Minibinder variants against the Gemella ribonuclease P protein component

The target is the ribonuclease P protein component from Gemella: MKKEYRVKRSQDFDNIIRKKQSFANRQFVIYYQKNNLDHMRLGISVSKKLGKAFERNKIKRYIRETFKTRKELVKNYDIIVIARPGAKDMPFLEFGSSIDHVLKRSKLMKAKRS

The starting binder is: NLEEIERQKKEMLADFELLMQVLADRYVDVVNSGKGDEAALKEIVKLMIDNGKYWAEQAIIQFGSEELKKKILKKFIKLMNYVLSQ

Modelled complex:
């Protein structure tokens, strides 16, 4: 996922969390804030308590891959995705449905073009 | 009903702990970066404190539960001690 689509600055990360807009399912918690860009940005957090480095990196990779195909379908928001224990050992295909669920329930998906 | 209320209390505590652990991990990562970014460290600590206060208050406001408040503060203090020892 290209650098322009990532929440990289610590201050930006903190501001999104401080806004307290969130939604959770069994696998993920998302925090989100409308941005002033022409695209969404993604931040990812996987707690060290969730597993070993390779396990955490796999989860991060799956989240990034899931968002590659969705970044143009999401409203102009900064979104932090936090993995919950339920995301551990989940097959890649299930990441898609779980991420779509939190995005849809938070009303972060763009309207269909008419 | 009492079962639903107890589930909601457990979810609040678990979500609080998850957020605090994420913030603690970020604090440690900033320390380990070696860049000496004291402003970033201070902002993470402030965010942890603000959330500790907020959710301890929400335990009372939403549930009238001194027990839940104490559990939130116990986890908050444990993670703050860990962060500040870094």
């Amino acid at each position: 996922m290209k650098k322009e689509y990532r929440v990289k600055r610590s201050q930006d990360f903190d501001n999104i969390i401080r806004k307290k807009q969130s939604f959770a399912n069994r696998q993920f918690v998302i925090y989100y804030q409308k941005n002033n860009l022409d695209h969404m940005r993604l931040g990812i957090s996987v707690s060290k308590k969730l597993g070993k480095a390779f396990e955490r990196n796999k989860i991060k990779r799956y989240i990034r891959e899931t968002f590659k195909t969705r970044k143009e379908l999401v409203k102009n928001y900064d979104i932090i995705v936090i993995a919950r224990p339920g995301a551990k050992d989940m097959p890649f295909l299930e990441f898609g449905s779980s991420i779509d669920h939190v995005l849809k329930r938070s009303k972060l998906m763009k309207a269909k073009r008419s | 009903n009492l079962e639903e209320i107890e589930r909601q209390k457990k979810e609040m505590l678990a979500d609080f702990e998850l957020l605090m652990q994420v913030l603690a991990d970020r604090y440690v990562d900033v320390v380990n970066s070696g860049k000496g970014d004291e402003a970033a460290l201070k902002e993470i600590v402030k965010l942890m404190i603000d959330n500790g206060k907020y959710w301890a208050e929400q335990a009372i406001i939403q549930f009238g539960s001194e027990e839940l408040k104490k559990k939130i503060l116990k986890k908050f203090i444990k993670l703050m001690n860990y962060v500040l020892s870094q």

All structures and changes in binding described here are computational predictions, not experimental observations.

The first candidate, with binder mutations L19V and R26L, greatly underperforms the start in silico. Originally, Leu19 rests against the target's Ile17 and Tyr31, while Arg26 hydrogen-bonds to target Ser10, lies against Phe13 and forms a salt bridge with Asp14. The variant cannot be placed reliably on the target, perhaps because it gives up both hydrophobic bulk at 19 and polar bonds at 26.

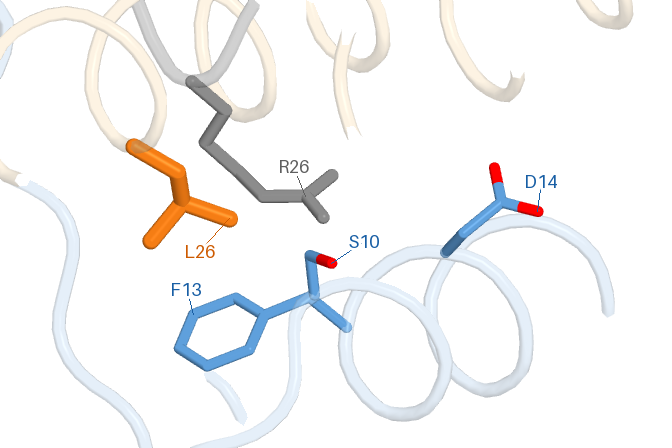
R26L beside target Ser10, Phe13 and Asp14, with the old side chain gray, the new one orange and target residues blue. The close-ups each come from a single predicted structure, whose polar contacts are dashed; a bond that most other predictions lack is treated as absent in the text.

Combining D15S, D25L and E43S is predicted to be very harmful. The binder's Asp15 and Glu43 normally pair with target Arg84 and Arg18, and its Asp25 hydrogen-bonds to the backbone of target Lys48. Without these acids no dependable complex emerges, although the cost of each cannot be separated.

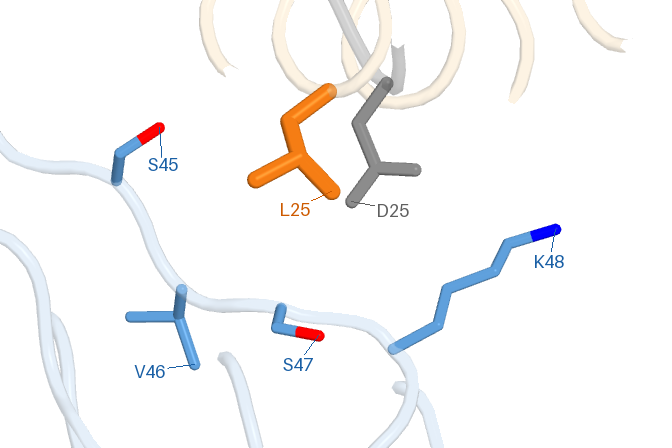
D25L with target Ser45, Val46, Ser47 and Lys48.

With G52Y and Q58E, the binder underperforms in silico. Both positions lie on its second helix, and neither keeps contact with the target before or after mutation, so the contacts do not explain the loss.

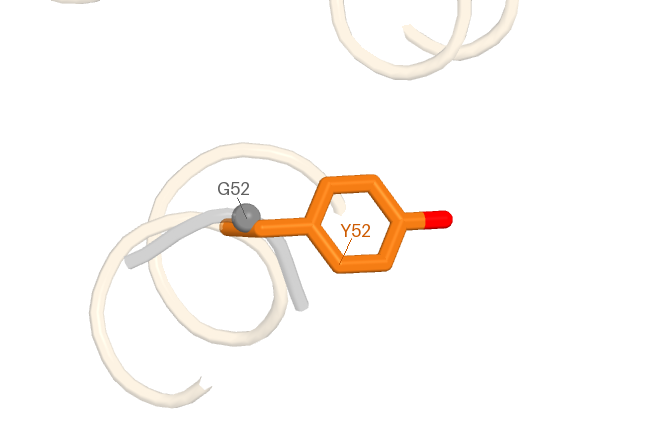
G52Y, with no target residue near enough to draw.

R7E, G36D and E43R together are predicted to be harmless but bring no gain, leaving the start as the running best. Binder positions 7 and 36 make no lasting target contact. At position 43, reversing the charge trades a salt bridge to target Arg18 for one to Asp14, plus contact with Gln11. This patch appears to offer a partner for either charge.

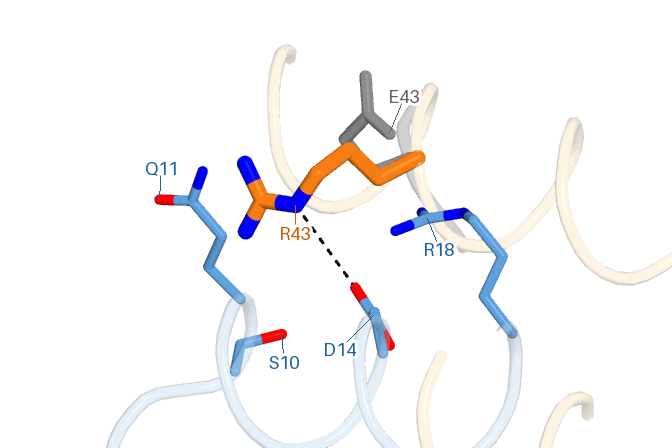
E43R among target Ser10, Gln11, Asp14 and Arg18.

The candidate carrying Y54R and Q62K underperforms in silico. Binder Tyr54 lies against target Lys20, and arginine keeps that contact but brings two positive charges close together. Repulsion is a likely cause, since binder position 62 has no persistent target contact in either form.

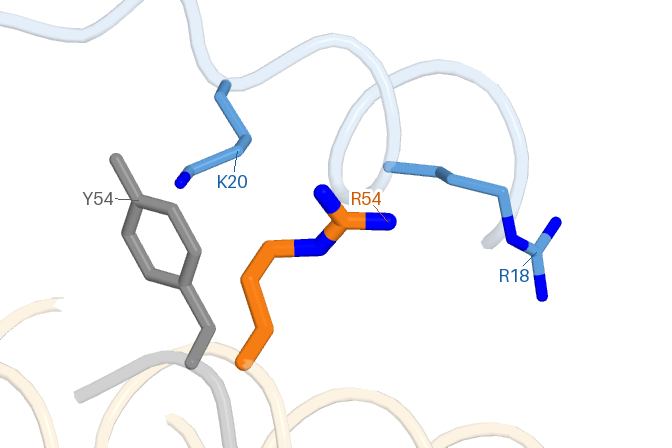
Y54R near target Arg18 and Lys20.

Pairing E43R with N51M outperforms the start by a wide margin in silico, and both mutations are carried forward. Binder Arg43 gives up the bridge to target Arg18 and leans on Gln11. Where Asn51 only grazes target Lys20, Met51 settles against both Lys20 and Ile17. A flexible, nonpolar side chain plausibly suits the isoleucine and the lysine's hydrocarbon stem. Since E43R also appears in an earlier neutral candidate, methionine is the likelier contributor, though it is not tested alone.

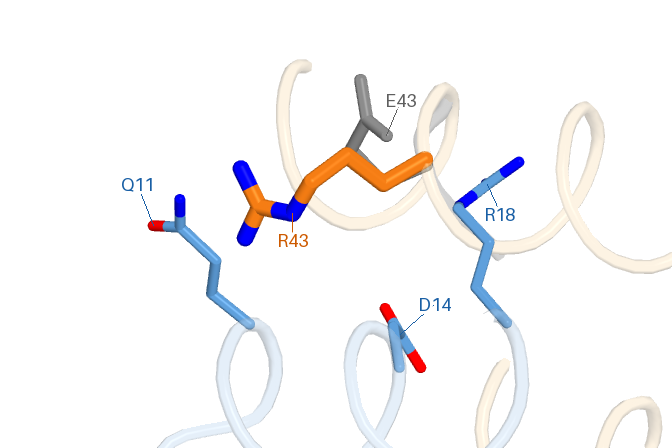
E43R with target Gln11, Asp14 and Arg18.

On this new running best, L19Y and R26L are predicted to be severely harmful. Binder Leu19 had nestled against target Ile17 and Tyr31, and binder Arg26 had engaged target Ser10 and Phe13, but the variant finds no convincing placement. Tyrosine may crowd the leucine's site. However, R26L accompanies both this mutation and the earlier valine, so it could account for both losses.

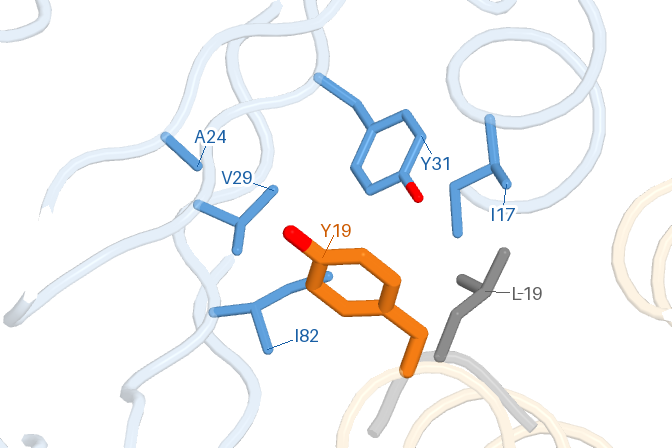
L19Y among target Ile17, Ala24, Val29, Tyr31 and Ile82.

Two tryptophans, R26W and L47W, make the binder underperform heavily in silico. Its Leu47 ordinarily sits against target Asp14, Ile17 and Arg18, along the same target helix that binder Arg26 holds. The resulting complex is too uncertain to read, but two bulky rings may be more than this surface can accommodate.

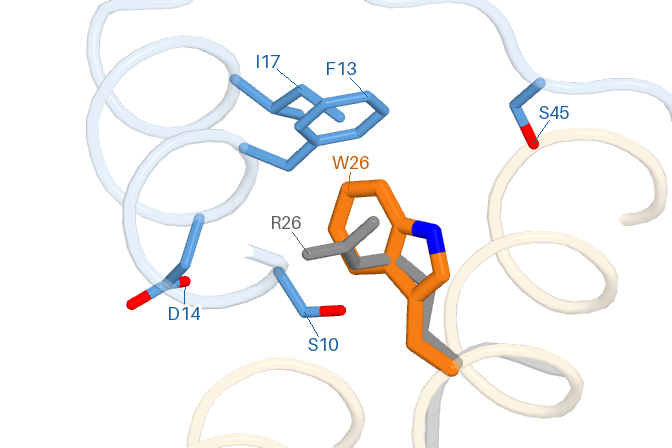
R26W with target Ser10, Phe13, Asp14, Ile17 and Ser45.

For R26V with Y54Q, the predicted effect is very harmful. Binder Val26 loses the hydrogen bond to target Ser10 and hardly reaches Phe13, which binder Leu23 now contacts. Gln54 still meets target Lys20, but binder Met51 no longer rests on it. Valine seems too short to do the arginine's job, though the change around Lys20 may also matter.

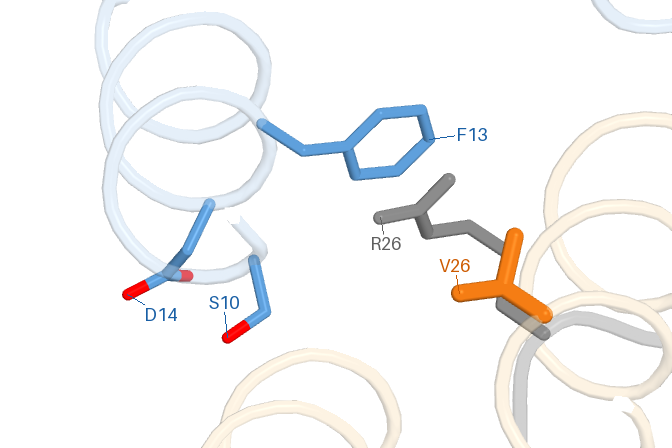
R26V beside target Ser10, Phe13 and Asp14.

The candidate with L18V and L23F greatly underperforms the running best in silico. Binder Leu18 fits against target Ile82 and Arg84, whereas valine only skims them and Ala83. Phe23 gains contact with target Phe13 and Ile17, where leucine merely brushed Phe13. Either this added contact fails to offset the looser fit at 18, or the larger ring carries its own cost.

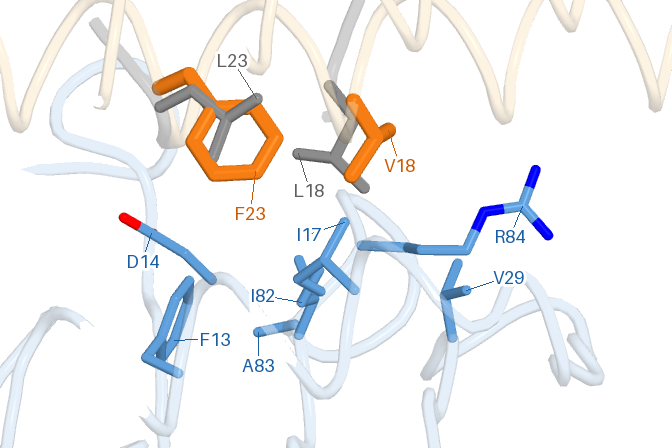
L18V and L23F with target Phe13, Ile17, Ile82, Ala83 and Arg84.

K46D and L79E are predicted to be helpful, and both join the running best. Binder Lys46 had lightly touched target Arg18, a like charge, while aspartate makes no lasting contact. On the binder's third helix, position 79 goes from having no steady partner to a salt bridge with target Lys49. Both mutations make the binder more negative, which plausibly suits a site rich in lysine and arginine.

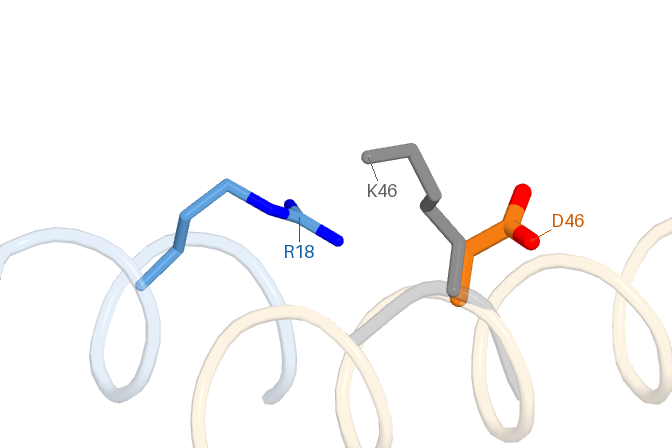
K46D near target Arg18.

Introducing L18Y, Q21F and L23K is predicted to be highly harmful. The mutations replace binder Leu18 against target Ile82 and Arg84, remove the Gln21 amide that hydrogen-bonds to target Ser47, and put a charge where Leu23 grazes target Phe13. Any of these could contribute, and there is no trustworthy structure to distinguish them.

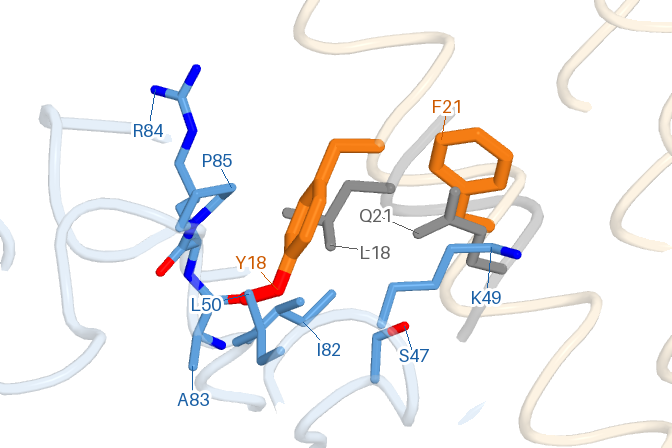
L18Y and Q21F with target Ser47, Lys49, Ile82 and Arg84.

With D15L, Y54H and W55F, the candidate outperforms the running best in silico and replaces it. Binder Leu15 exchanges the aspartate's salt bridge for close contact with target Ala24 and Arg84, and binder Glu11 takes over the pairing with Arg84. His54 stays against target Lys20, and Phe55, like the tryptophan, only brushes target Tyr31. Elsewhere, binder Asp25 gains a hydrogen bond to target Ser47, while Glu79 loses its bridge to target Lys49. Adding nonpolar contact while keeping Arg84 paired may explain the gain, but none of the three mutations is isolated.

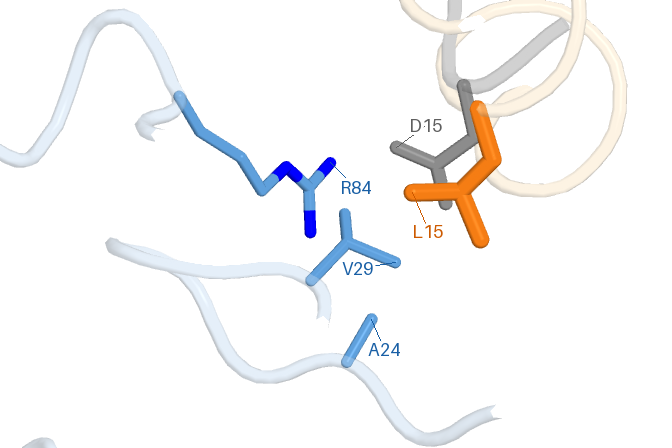
D15L with target Ala24, Val29 and Arg84.

L19R combined with R26A underperforms drastically in silico. Arginine brings a charge to binder Leu19's nonpolar site on target Ile17 and Tyr31, and alanine is presumably too small to keep binder Arg26's contacts with target Ser10, Phe13 and Asp14. No reliable binding geometry is found.

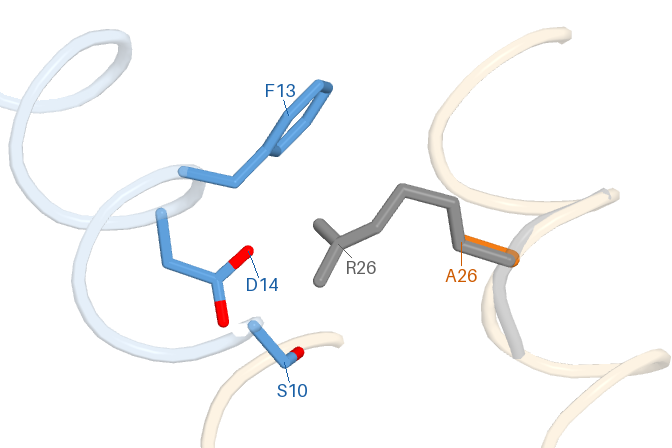
R26A, overlaid on the earlier design's pose, with target Ser10, Phe13 and Asp14.

The pair L18E and Q21Y is predicted to be neutral and is not kept. Binder Glu18 loses the leucine's contact with target Ile82 but stays against Arg84 and adds a salt bridge to it, which may compensate. Tyr21 lies along target Lys49 as the glutamine does, so an aromatic ring can apparently fit here.

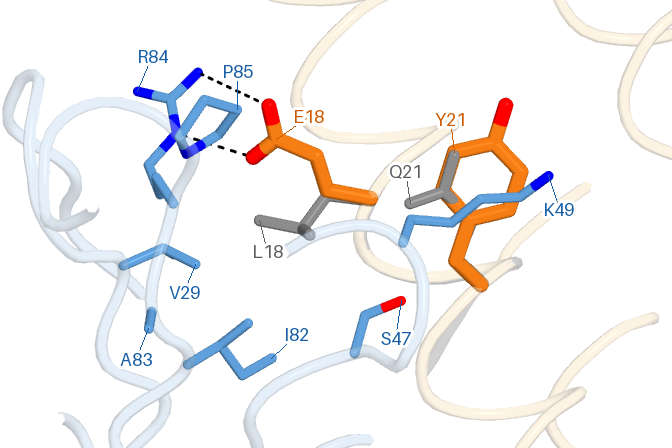
L18E and Q21Y with target Ser47, Lys49, Ile82 and Arg84.

R26W with R43L performs on a par with the running best in silico, and neither is carried forward. Both binder arginines lose their salt bridges to target Asp14, and the hydrogen bond to Ser10 goes too. In exchange, Trp26 covers target Ser10 and Phe13, and Leu43 meets target Ser10, Gln11 and Asp14. Broad surface contact may substitute for the polar bonds. This casts suspicion on L47W in the earlier double-tryptophan candidate, although the surrounding sequence differs.

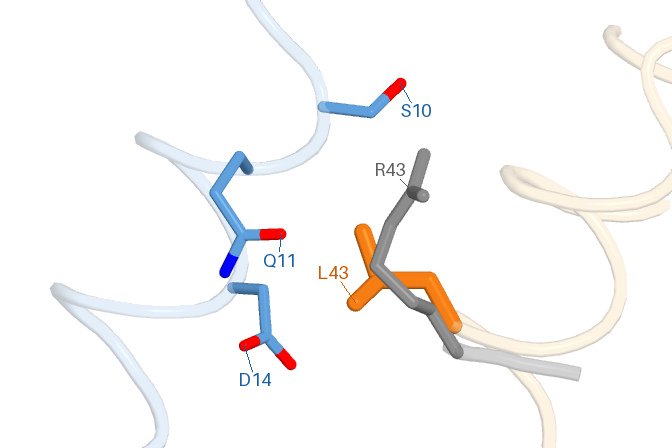
R43L beside target Ser10, Gln11 and Asp14.

D50E and H54F are predicted to be harmless, without improving on the running best. Binder Glu50 keeps the aspartate's salt bridges to target Arg18 and Lys20 and also rests against both. Phe54 contacts target Lys20 just as histidine does. The key chemistry is preserved, which probably explains the tie.

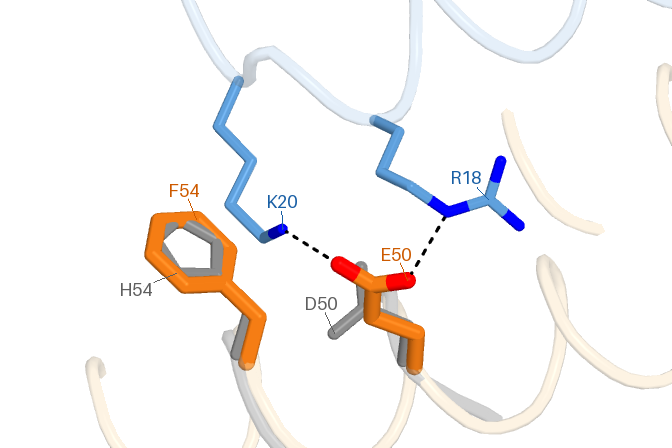
D50E and H54F with target Arg18 and Lys20.

Combining A39E with D50E makes little difference in silico. Binder position 39 has no regular target contact as either residue, and Glu50 again retains both salt bridges while lying against target Arg18 and Lys20. Either acid seems to serve at position 50.

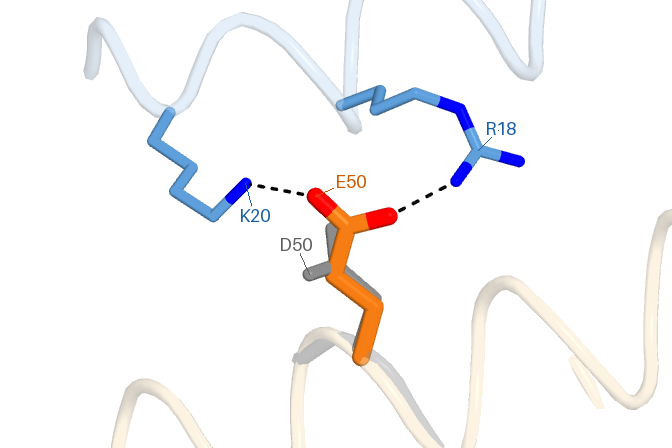
D50E beside target Arg18 and Lys20.

The best design overall carries D15L, E43R, K46D, N51M, Y54H, W55F and L79E. It far outperforms the start in silico, and its interface is predicted with confidence. Its sequence is: NLEEIERQKKEMLALFELLMQVLADRYVDVVNSGKGDEAALKRIVDLMIDMGKHFAEQAIIQFGSEELKKKILKKFIKEMNYVLSQ

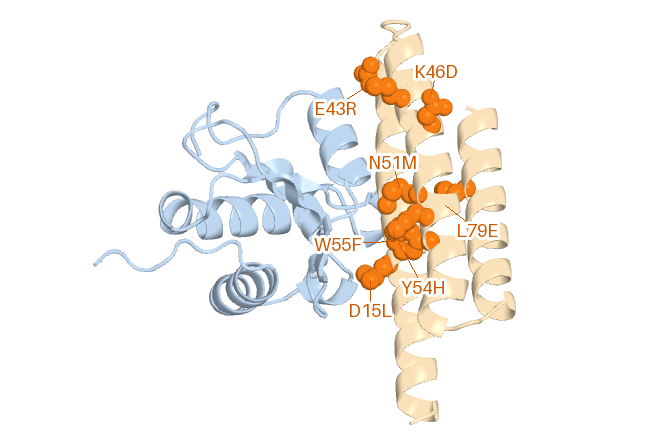
The whole final complex, with the target pale blue, the binder pale orange and side chains that differ from the start shown as orange spheres.

The predictions favor a binder whose first two helices present a nonpolar center bordered by complementary charges. Binder Leu19, Leu47 and Met51 gather around target Ile17, while Leu15, Leu18 and Val22 cover target Ala24, Ile82, Arg84 and Ser45. Around them, acids answer the target's basic residues: Glu11 pairs with target Arg84, Asp25 and Asp29 engage target Lys48, and an acid at 50 bridges target Arg18 and Lys20. Binder position 26 appears to need a large side chain that reaches target Ser10 and Phe13, either arginine or, alongside Leu43, tryptophan. Position 43 is more permissive, and position 54 suits an uncharged ring against target Lys20.

The predictions disfavor candidates with alanine, valine or leucine at binder position 26, valine at 18, tryptophan at 47, arginine at 54, or several interface acids removed at once. Leu19 and Leu23 are safest retained. Every mutation here comes with at least one other, so each of these preferences remains an inference.